Stepwise changes to a nanobody designed against FliW

The target was the flagellar assembly factor FliW from the FCB group: MKIKNSQFGEIEFDDEMILSFPNGIIGFEELKKFIIVEDEECKPFRWLFSIDEPEIGFAVLEPTFVIENYYQRIGFDPQIFALFTIVTLNRDILKISVNLKAPIVIDKLKKLGKQIILDDPELEVTHQLFT

The starting nanobody, numbered sequentially along its chain, was: QVQLQESGGGVVGPGGSLRLACAFSGRGPNILLYAWFRQTPGEERDFVAAILSAFGAVSYGDFVEGRFTITRDNAKNTVNLQMNFLKPEDTADYYCAAGPKFSRGSEFDYWGQGTQVTVSS

Predicted starting complex, target first:
Amino acid sequence: MKIKNSQFGEIEFDDEMILSFPNGIIGFEELKKFIIVEDEECKPFRWLFSIDEPEIGFAVLEPTFVIENYYQRIGFDPQIFALFTIVTLNRDILKISVNLKAPIVIDKLKKLGKQIILDDPELEVTHQLFT
Amino acid sequence: QVQLQESGGGVVGPGGSLRLACAFSGRGPNILLYAWFRQTPGEERDFVAAILSAFGAVSYGDFVEGRFTITRDNAKNTVNLQMNFLKPEDTADYYCAAGPKFSRGSEFDYWGQGTQVTVSS
């Protein structure tokens, strides 16, 4: 199966890569199917692209780069779930932020994804990645 | 596991240019940043420039004043520092660094051995 976007051109994937988001992502609730794309030049950052609208994608980063015990802190088993934070990009490193309050949660075996909103007051929507 | 090697240092007159390269191997999954620092004997390391592992995001120390440019060359697996309009006060040992945190104070996990830049008046 293939999608095409202006950033990566043609992206080939199989059914095993498809993540179903029954409620979409905040602001994009109609987008139900995504893939995670890793470009060697963008590691450790990854891209979460919509299959339905391939020009729509999100830069994501595993939250353990910011908070080492993030899985334990929000109560998810890393053997079952993969967690990602949405990255807000900027050309200035000091203005790059990650959304620690509303992570992406993926059930690895079921291939189900959702975005949740946490009630921890220390987890910020706009957490500066670099200080 | 990540090894860094600087090159390109040397002696140049005021107003001259040099291009430093930092070759790295074994890029770990935990590297977010590559940076250049400089140090003169008896002083603390000064932050020169940083580039994110991806997306081309950069930051520069205030003393750079648009004279230096950090770039990444994926084909050569290097991070480069183009230094223009060099001044005698730019004389220092220049170090490349890599790690998961951005810090203006030396909190990087991996460091090179350094390369000397001398701007003689």

All structures were predicted, and the binding outcomes were computed from their interfaces rather than measured.

Step 1 combined L33Q in CDR1 with A50I, F55E and A57V in CDR2. Predicted binding was greatly reduced, and the variant could not be placed reliably on FliW. In the starting design, binder F55 lay against target F45, W47 and L89, while binder L33 met target I93 and F130. Putting a charge and an amide against those nonpolar surfaces probably did the damage, though the four changes were not separated. The starting design remained the parent sequence.

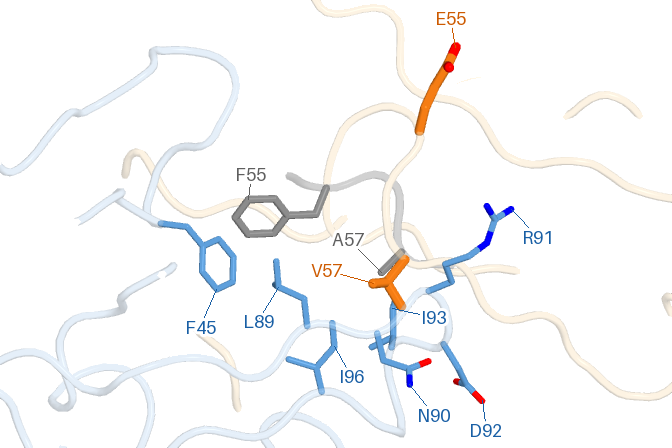
F55E and A57V overlaid on the parent pose near target F45, L89 and I93, with old side chains gray, new ones orange and target residues blue. Throughout, dashed lines are the polar contacts of just the one model drawn; the text follows the consensus of the predictions, so the two can differ.

Step 2 made F55L and V58T in CDR2 and R104S and G105L in CDR3. Predicted affinity increased, and all four entered the parent sequence. Binder L105 reached target I93 and L94, where glycine had made no lasting contact. The smaller L55 kept target F45, T58 preserved the backbone hydrogen bonds to target R91 and I93, and position 104 stayed peripheral. Binder F102 also picked up target P44, F45 and L61, while CDR1 gave up some contacts. Better hydrophobic burial by CDR3 is a plausible explanation, but no single change can be credited.

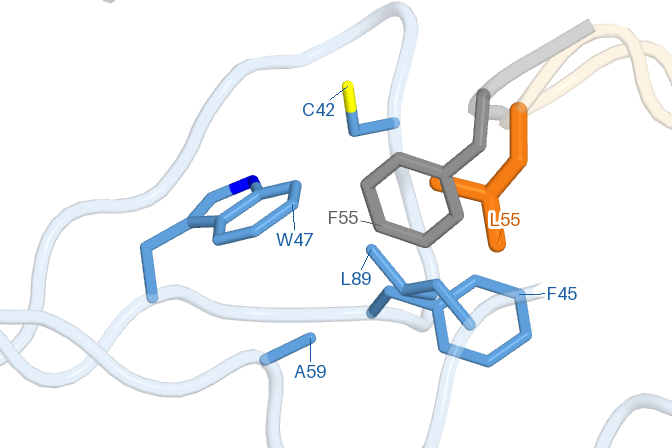
F55L beside target C42, F45, W47 and L89.

Step 3 tried A50I, A57Y and T58D in CDR2 with F102M in CDR3, and predicted affinity decreased sharply. Binder F102 had occupied a patch formed by target P44, F45, L61, F65, L129 and F130, of which methionine retained only L129 and F130. Binder D58 lost the backbone bonds to target R91 and I93. The larger Y57 added contacts with target N90 and I96, apparently too little to make up for weakening both loops.

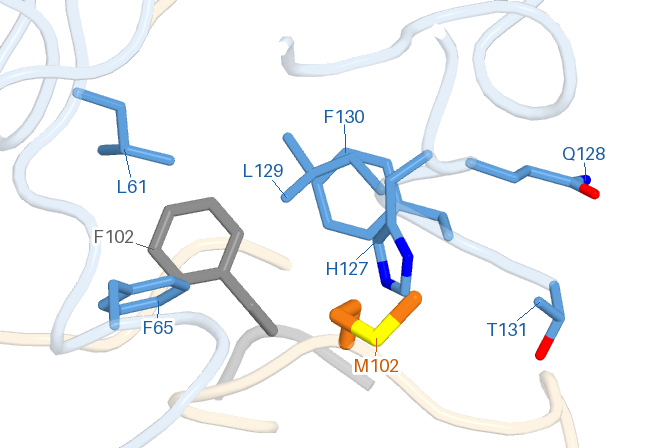
F102M among target L61, F65, L129 and F130.

Step 4 spanned all three loops with L33I, A54F, S59E and F102Y. The set was expected to reduce affinity substantially. Binder I33 and F54 gained hydrophobic contacts, but Y102 kept only target F65 from the patch that phenylalanine had filled. Binder E59 also brought a negative charge close to target D92. Either the repulsion or the poorly seated ring could have outweighed the gains.

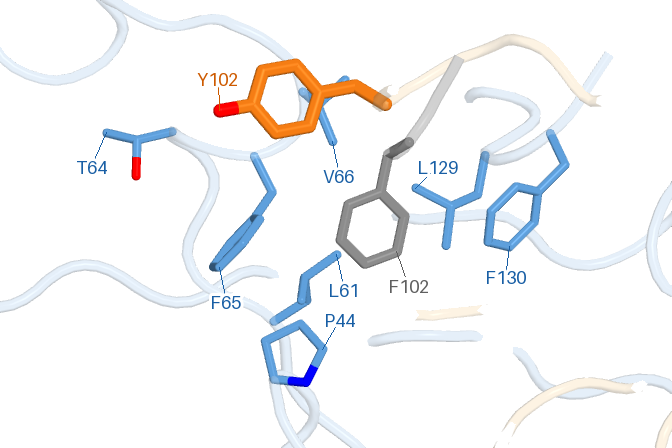
F102Y with target P44, L61, F65 and F130.

Step 5 was a single CDR2 change, L55I, which left predicted binding essentially unchanged. Isoleucine held on to target F45 and also reached L89 and I96. The site seemed to accept either aliphatic shape, and the extra contacts brought no clear benefit. The parent sequence kept leucine.

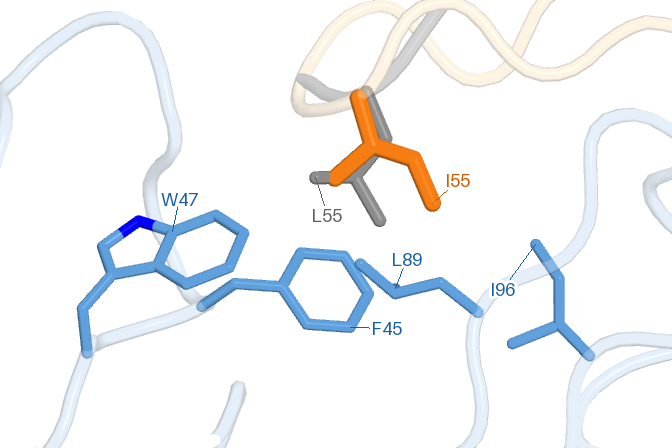
L55I next to target F45, W47, L89 and I96.

Step 6 introduced L33W, L52E, S59R and S103Q. Predicted binding was much reduced, with no dependable model of the complex. In CDR2, binder L52 had nestled among target F45, I93 and F130, where burying a carboxylate should be costly. Binder L33 and S59 had bordered the same surface, so tryptophan and arginine may also have crowded it.

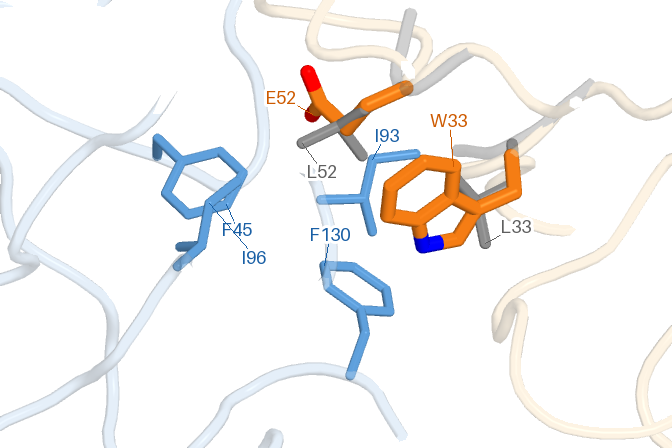
L52E and L33W overlaid on the parent pose near target F45, I93 and F130.

Step 7 paired L52P and S59T in CDR2 with F102W and S103R in CDR3. Predicted affinity decreased greatly, and the nanobody's placement became uncertain. Proline may have distorted CDR2 while removing leucine's contacts with target F45, I93 and F130. Tryptophan may have been too large for the space between target F45, L61 and F65. Both ideas rest only on the parent's contacts.

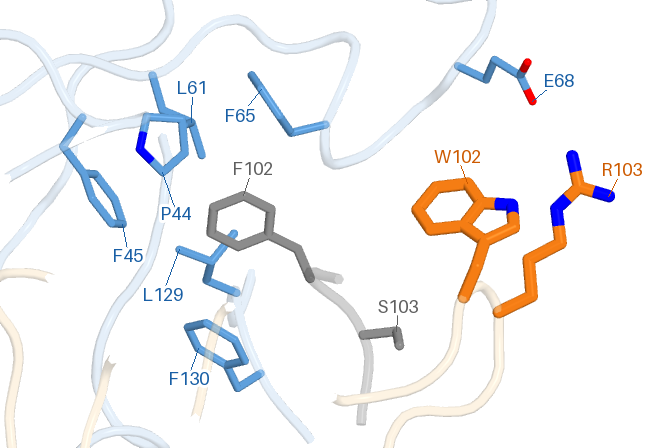
F102W and S103R overlaid on the parent pose near target F45, L61, F65 and L129.

Step 8 changed one CDR2 residue, A54S, and predicted binding was improved. Alanine had touched target C42 and F45, whereas serine touched only C42, and the neighbouring binder L55 gained target I96. A small polar group might suit this spot near target E41 and K43, but no hydrogen bond from the new serine appeared, and the contacts do not really explain the gain. S54 joined the parent sequence.

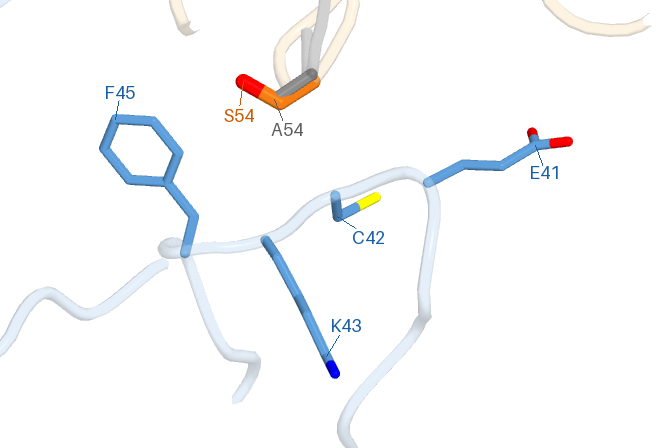
A54S beside target E41, C42, K43 and F45.

Step 9 made A50W and A57P in CDR2 and K101R in CDR3. Together they were expected to reduce affinity severely, and no trustworthy complex emerged. Binder A57 had rested against target R91 and I93, right beside the backbone bonds made by binder T58, so proline may have bent that segment out of register. Binder A50 had only grazed target I93, but there may have been no room there for tryptophan.

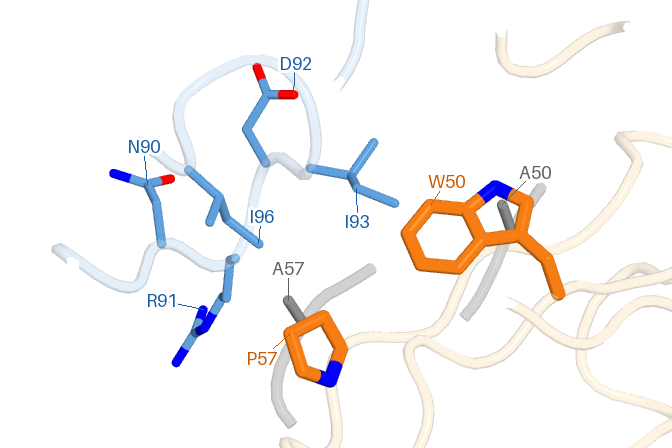
A57P and A50W near target N90, R91, D92 and I93.

Step 10 tested S53W in CDR2 on its own. Predicted affinity stayed about the same. Serine had made no persistent contact, and tryptophan merely brushed target E41. Binder framework residue N74 gained a hydrogen bond to that glutamate, while binder L55 lost target L89 and I96, so the shifts may have cancelled out. The parent sequence was left as it was.

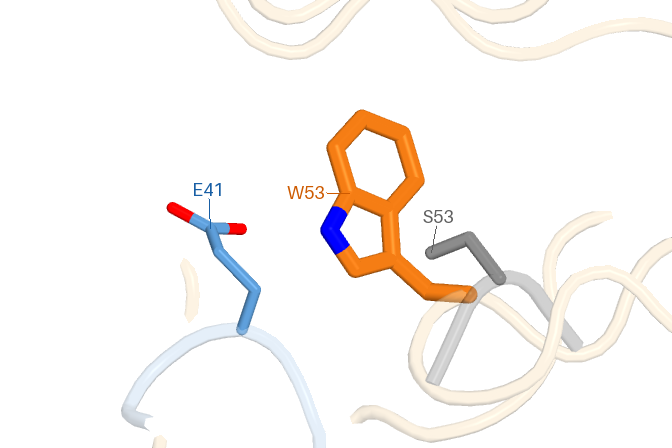
S53W beside target E41.

Step 11 altered CDR2 with L52I, S54N and L55Q. Predicted binding was strongly reduced, and no clear binding orientation remained. Binder L55 had covered target F45, L89 and I96, an oily surface that offers little to a glutamine amide. The different branching at binder position 52, against target I93 and F130, or the larger residue against target C42 could also have contributed.

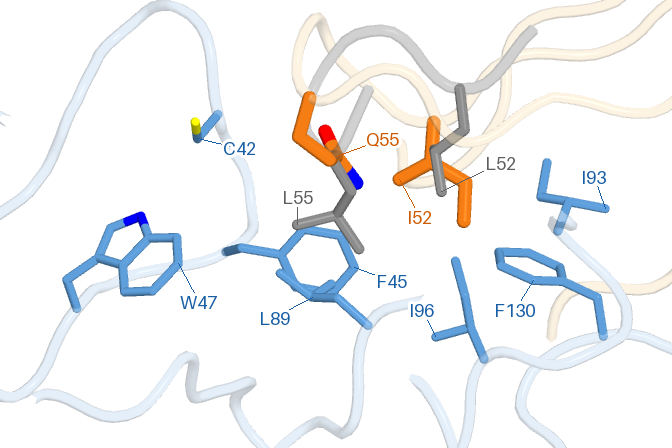
L55Q and L52I among target F45, W47, L89, I93 and F130.

Step 12 applied F102Y alone in CDR3, and predicted affinity decreased steeply. Phenylalanine had contacted target P44, F45, L61, F65, L129 and F130, but tyrosine only skimmed F65, and binder L105 lost target I93 as well. The likely reason is that this nonpolar pocket had neither space nor a hydrogen-bond partner for the added hydroxyl. This change alone could therefore have accounted for the result of step 4.

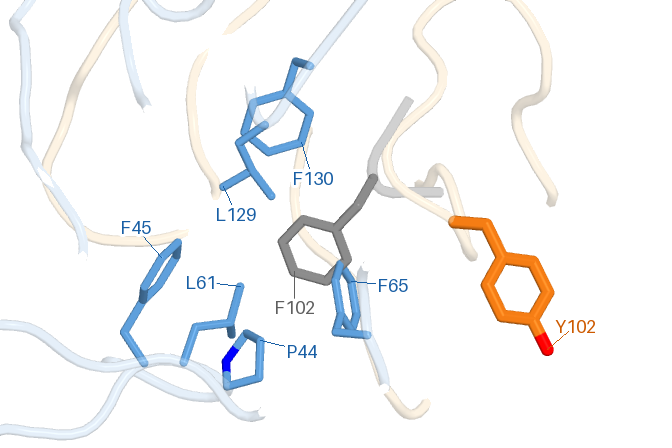
F102Y with target P44, F45, L61, F65, L129 and F130.

Step 13 made the single CDR3 change L105H. It was expected to reduce affinity by a wide margin. Leucine had lain across target I93 and L94, with its backbone hydrogen bonded to target T131. Histidine lost all of that apart from a faint touch on T131. A polar ring was probably a poor match for the aliphatic target side chains, and the packing may have been what held the backbone bond in place.

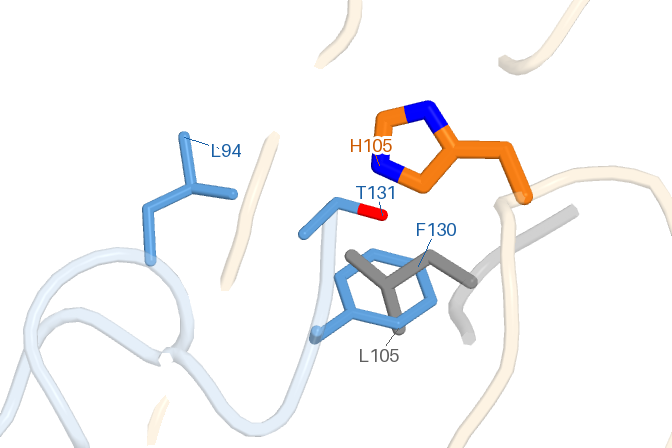
L105H near target L94, F130 and T131, with the parent overlaid on the variant's pose.

Step 14 combined S54L, L55W and A57E in CDR2 with S103H in CDR3. Predicted binding was heavily reduced, and the complex could not be modelled with confidence. Every new side chain was larger than the one it replaced, so crowding of CDR2 against target C42, F45 and I93 is a reasonable guess. Binder position 57 adjoined target R91, but the chance of a salt bridge did not rescue the set.

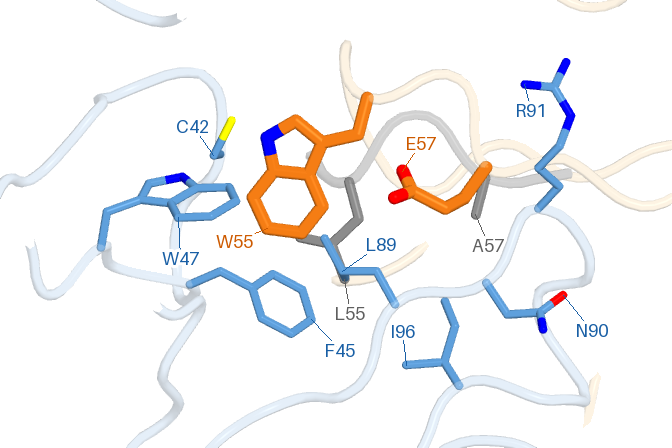
L55W and A57E near target F45, W47, L89 and R91.

Step 15 brought together S53W in CDR2 with G99T and S103G in CDR3. The combination was expected to enhance affinity and became the parent sequence. Binder S103 had hydrogen bonded only to target T131, whereas G103 paired its backbone with both L129 and T131, and binder L105 gained target F130. Binder W53 again only brushed target E41, and T99 had no stable contact. Glycine's flexibility may have let CDR3 lie closer along the target's C-terminal segment. That fits the neutral result for S53W alone, although an indirect effect of G99T cannot be excluded.

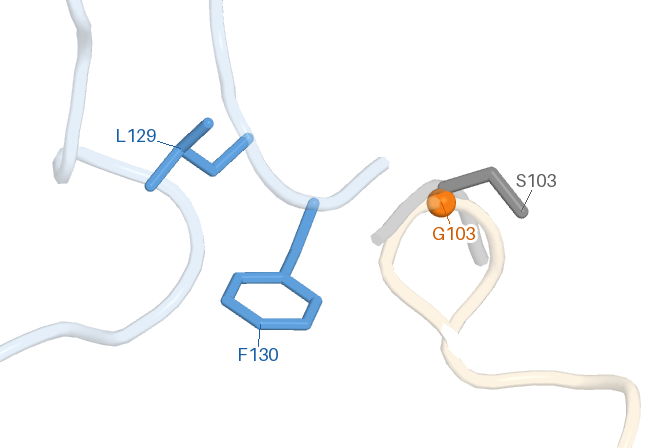
S103G beside target L129 and F130.

Step 16 tested L55G in CDR2, and predicted affinity decreased dramatically. In this parent, leucine leaned on target F45 and W47, and glycine kept neither contact. The loss spread, with binder L52 leaving target F45, binder S54 leaving target C42 and binder L105 leaving target I93. New contacts elsewhere did not compensate, which suggests that a hydrophobic side chain at 55 helped seat the whole loop.

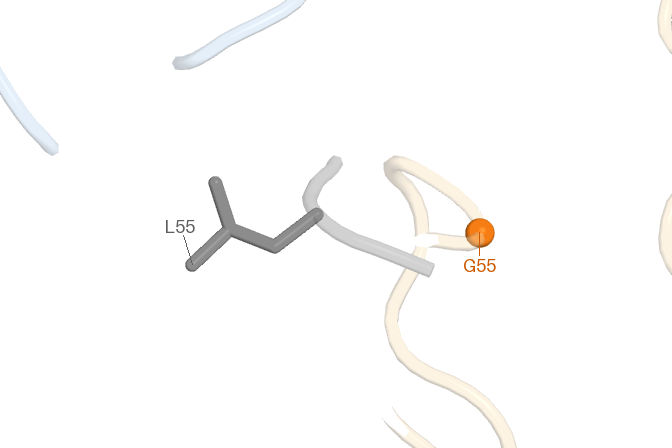
L55G with the parent overlaid on the variant's pose and no target residue near enough to draw.

Step 17 made R27K in CDR1, A50G in CDR2, and F102M and G103Y in CDR3. Predicted binding was greatly reduced. Binder M102 kept part of the pocket but lost target F45 and F65, the same aromatic partners it had lost in step 3. Binder Y103 no longer made the backbone bond to target L129, and L105 slipped off target F130. Binder positions 27 and 50 had little or no contact before or after, so the CDR3 pair was the likelier cause.

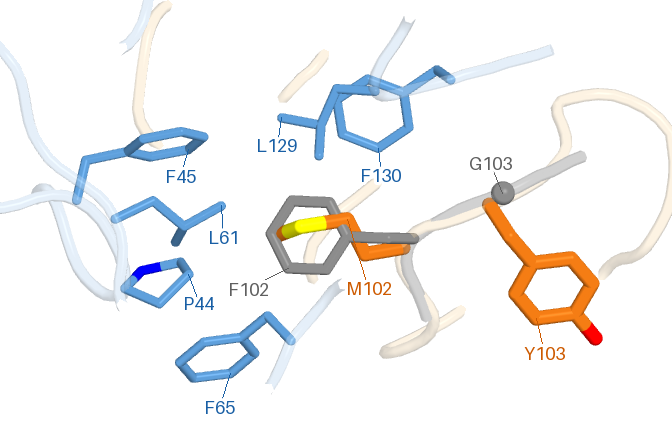
F102M and G103Y among target F45, L61, F65, L129 and F130.

Step 18 placed one change in each loop, with L32D, L55V and L105Y. A large decrease in predicted affinity followed. Binder Y105 still met target I93 and L94 but lost F130 and the backbone bond to T131. Binder V55 kept target F45 and traded W47 for L89, while D32 set a charge against target P44. Any of these could have mattered, and none was tested alone.

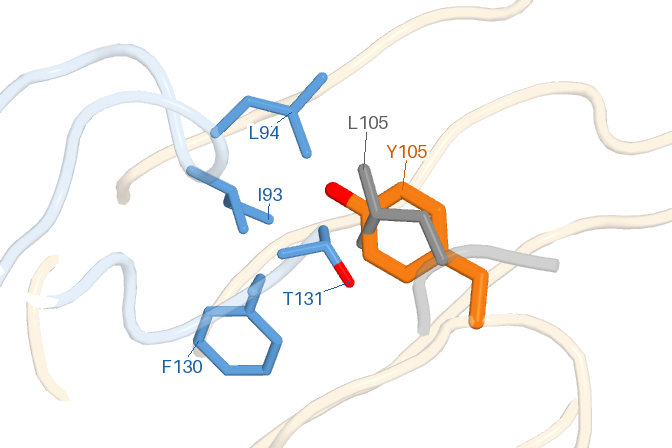
L105Y beside target I93, L94, F130 and T131.

The best design overall came from step 15, with predicted binding greatly improved over the start. It carried S53W, A54S, F55L, V58T, G99T, S103G, R104S and G105L: QVQLQESGGGVVGPGGSLRLACAFSGRGPNILLYAWFRQTPGEERDFVAAILWSLGATSYGDFVEGRFTITRDNAKNTVNLQMNFLKPEDTADYYCAATPKFGSLSEFDYWGQGTQVTVSS

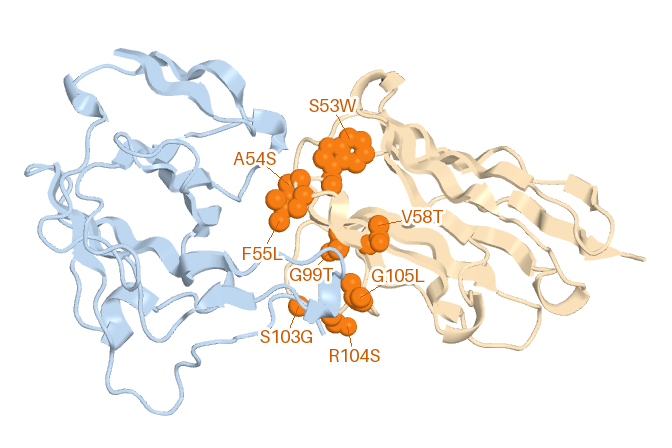
The whole final complex, with FliW pale blue, the nanobody pale orange and the side chains that differ from the start as orange spheres.

Against FliW, the predictions favored a hydrophobic interface carried by CDR2 and CDR3 and aligned by backbone hydrogen bonds. The clearest preferences came from single changes. Binder position 102 favored phenylalanine in the pocket of target P44, F45, L61, F65, L129 and F130. Position 105 favored leucine against target I93 and L94, and position 55 favored leucine or isoleucine against target F45. At position 54, beside target C42, serine was preferred to alanine.

The grouped changes gave less direct support to leucines at binder positions 33 and 52 near target F130, and to small residues at 57 and 59 against target I93. They also favored keeping the backbone pairings, with threonine or valine at binder position 58 facing target R91 and I93, and glycine at 103 facing target L129 and T131.

The predictions argued against tyrosine at binder position 102, histidine at 105 and glycine at 55, each of which was costly alone. Sets containing methionine at 102, proline in CDR2, or charged and amide side chains on the hydrophobic surface also fared poorly. Extra bulk or extra contacts did not by themselves increase predicted affinity, and never made up for dislodging the hydrophobic anchors.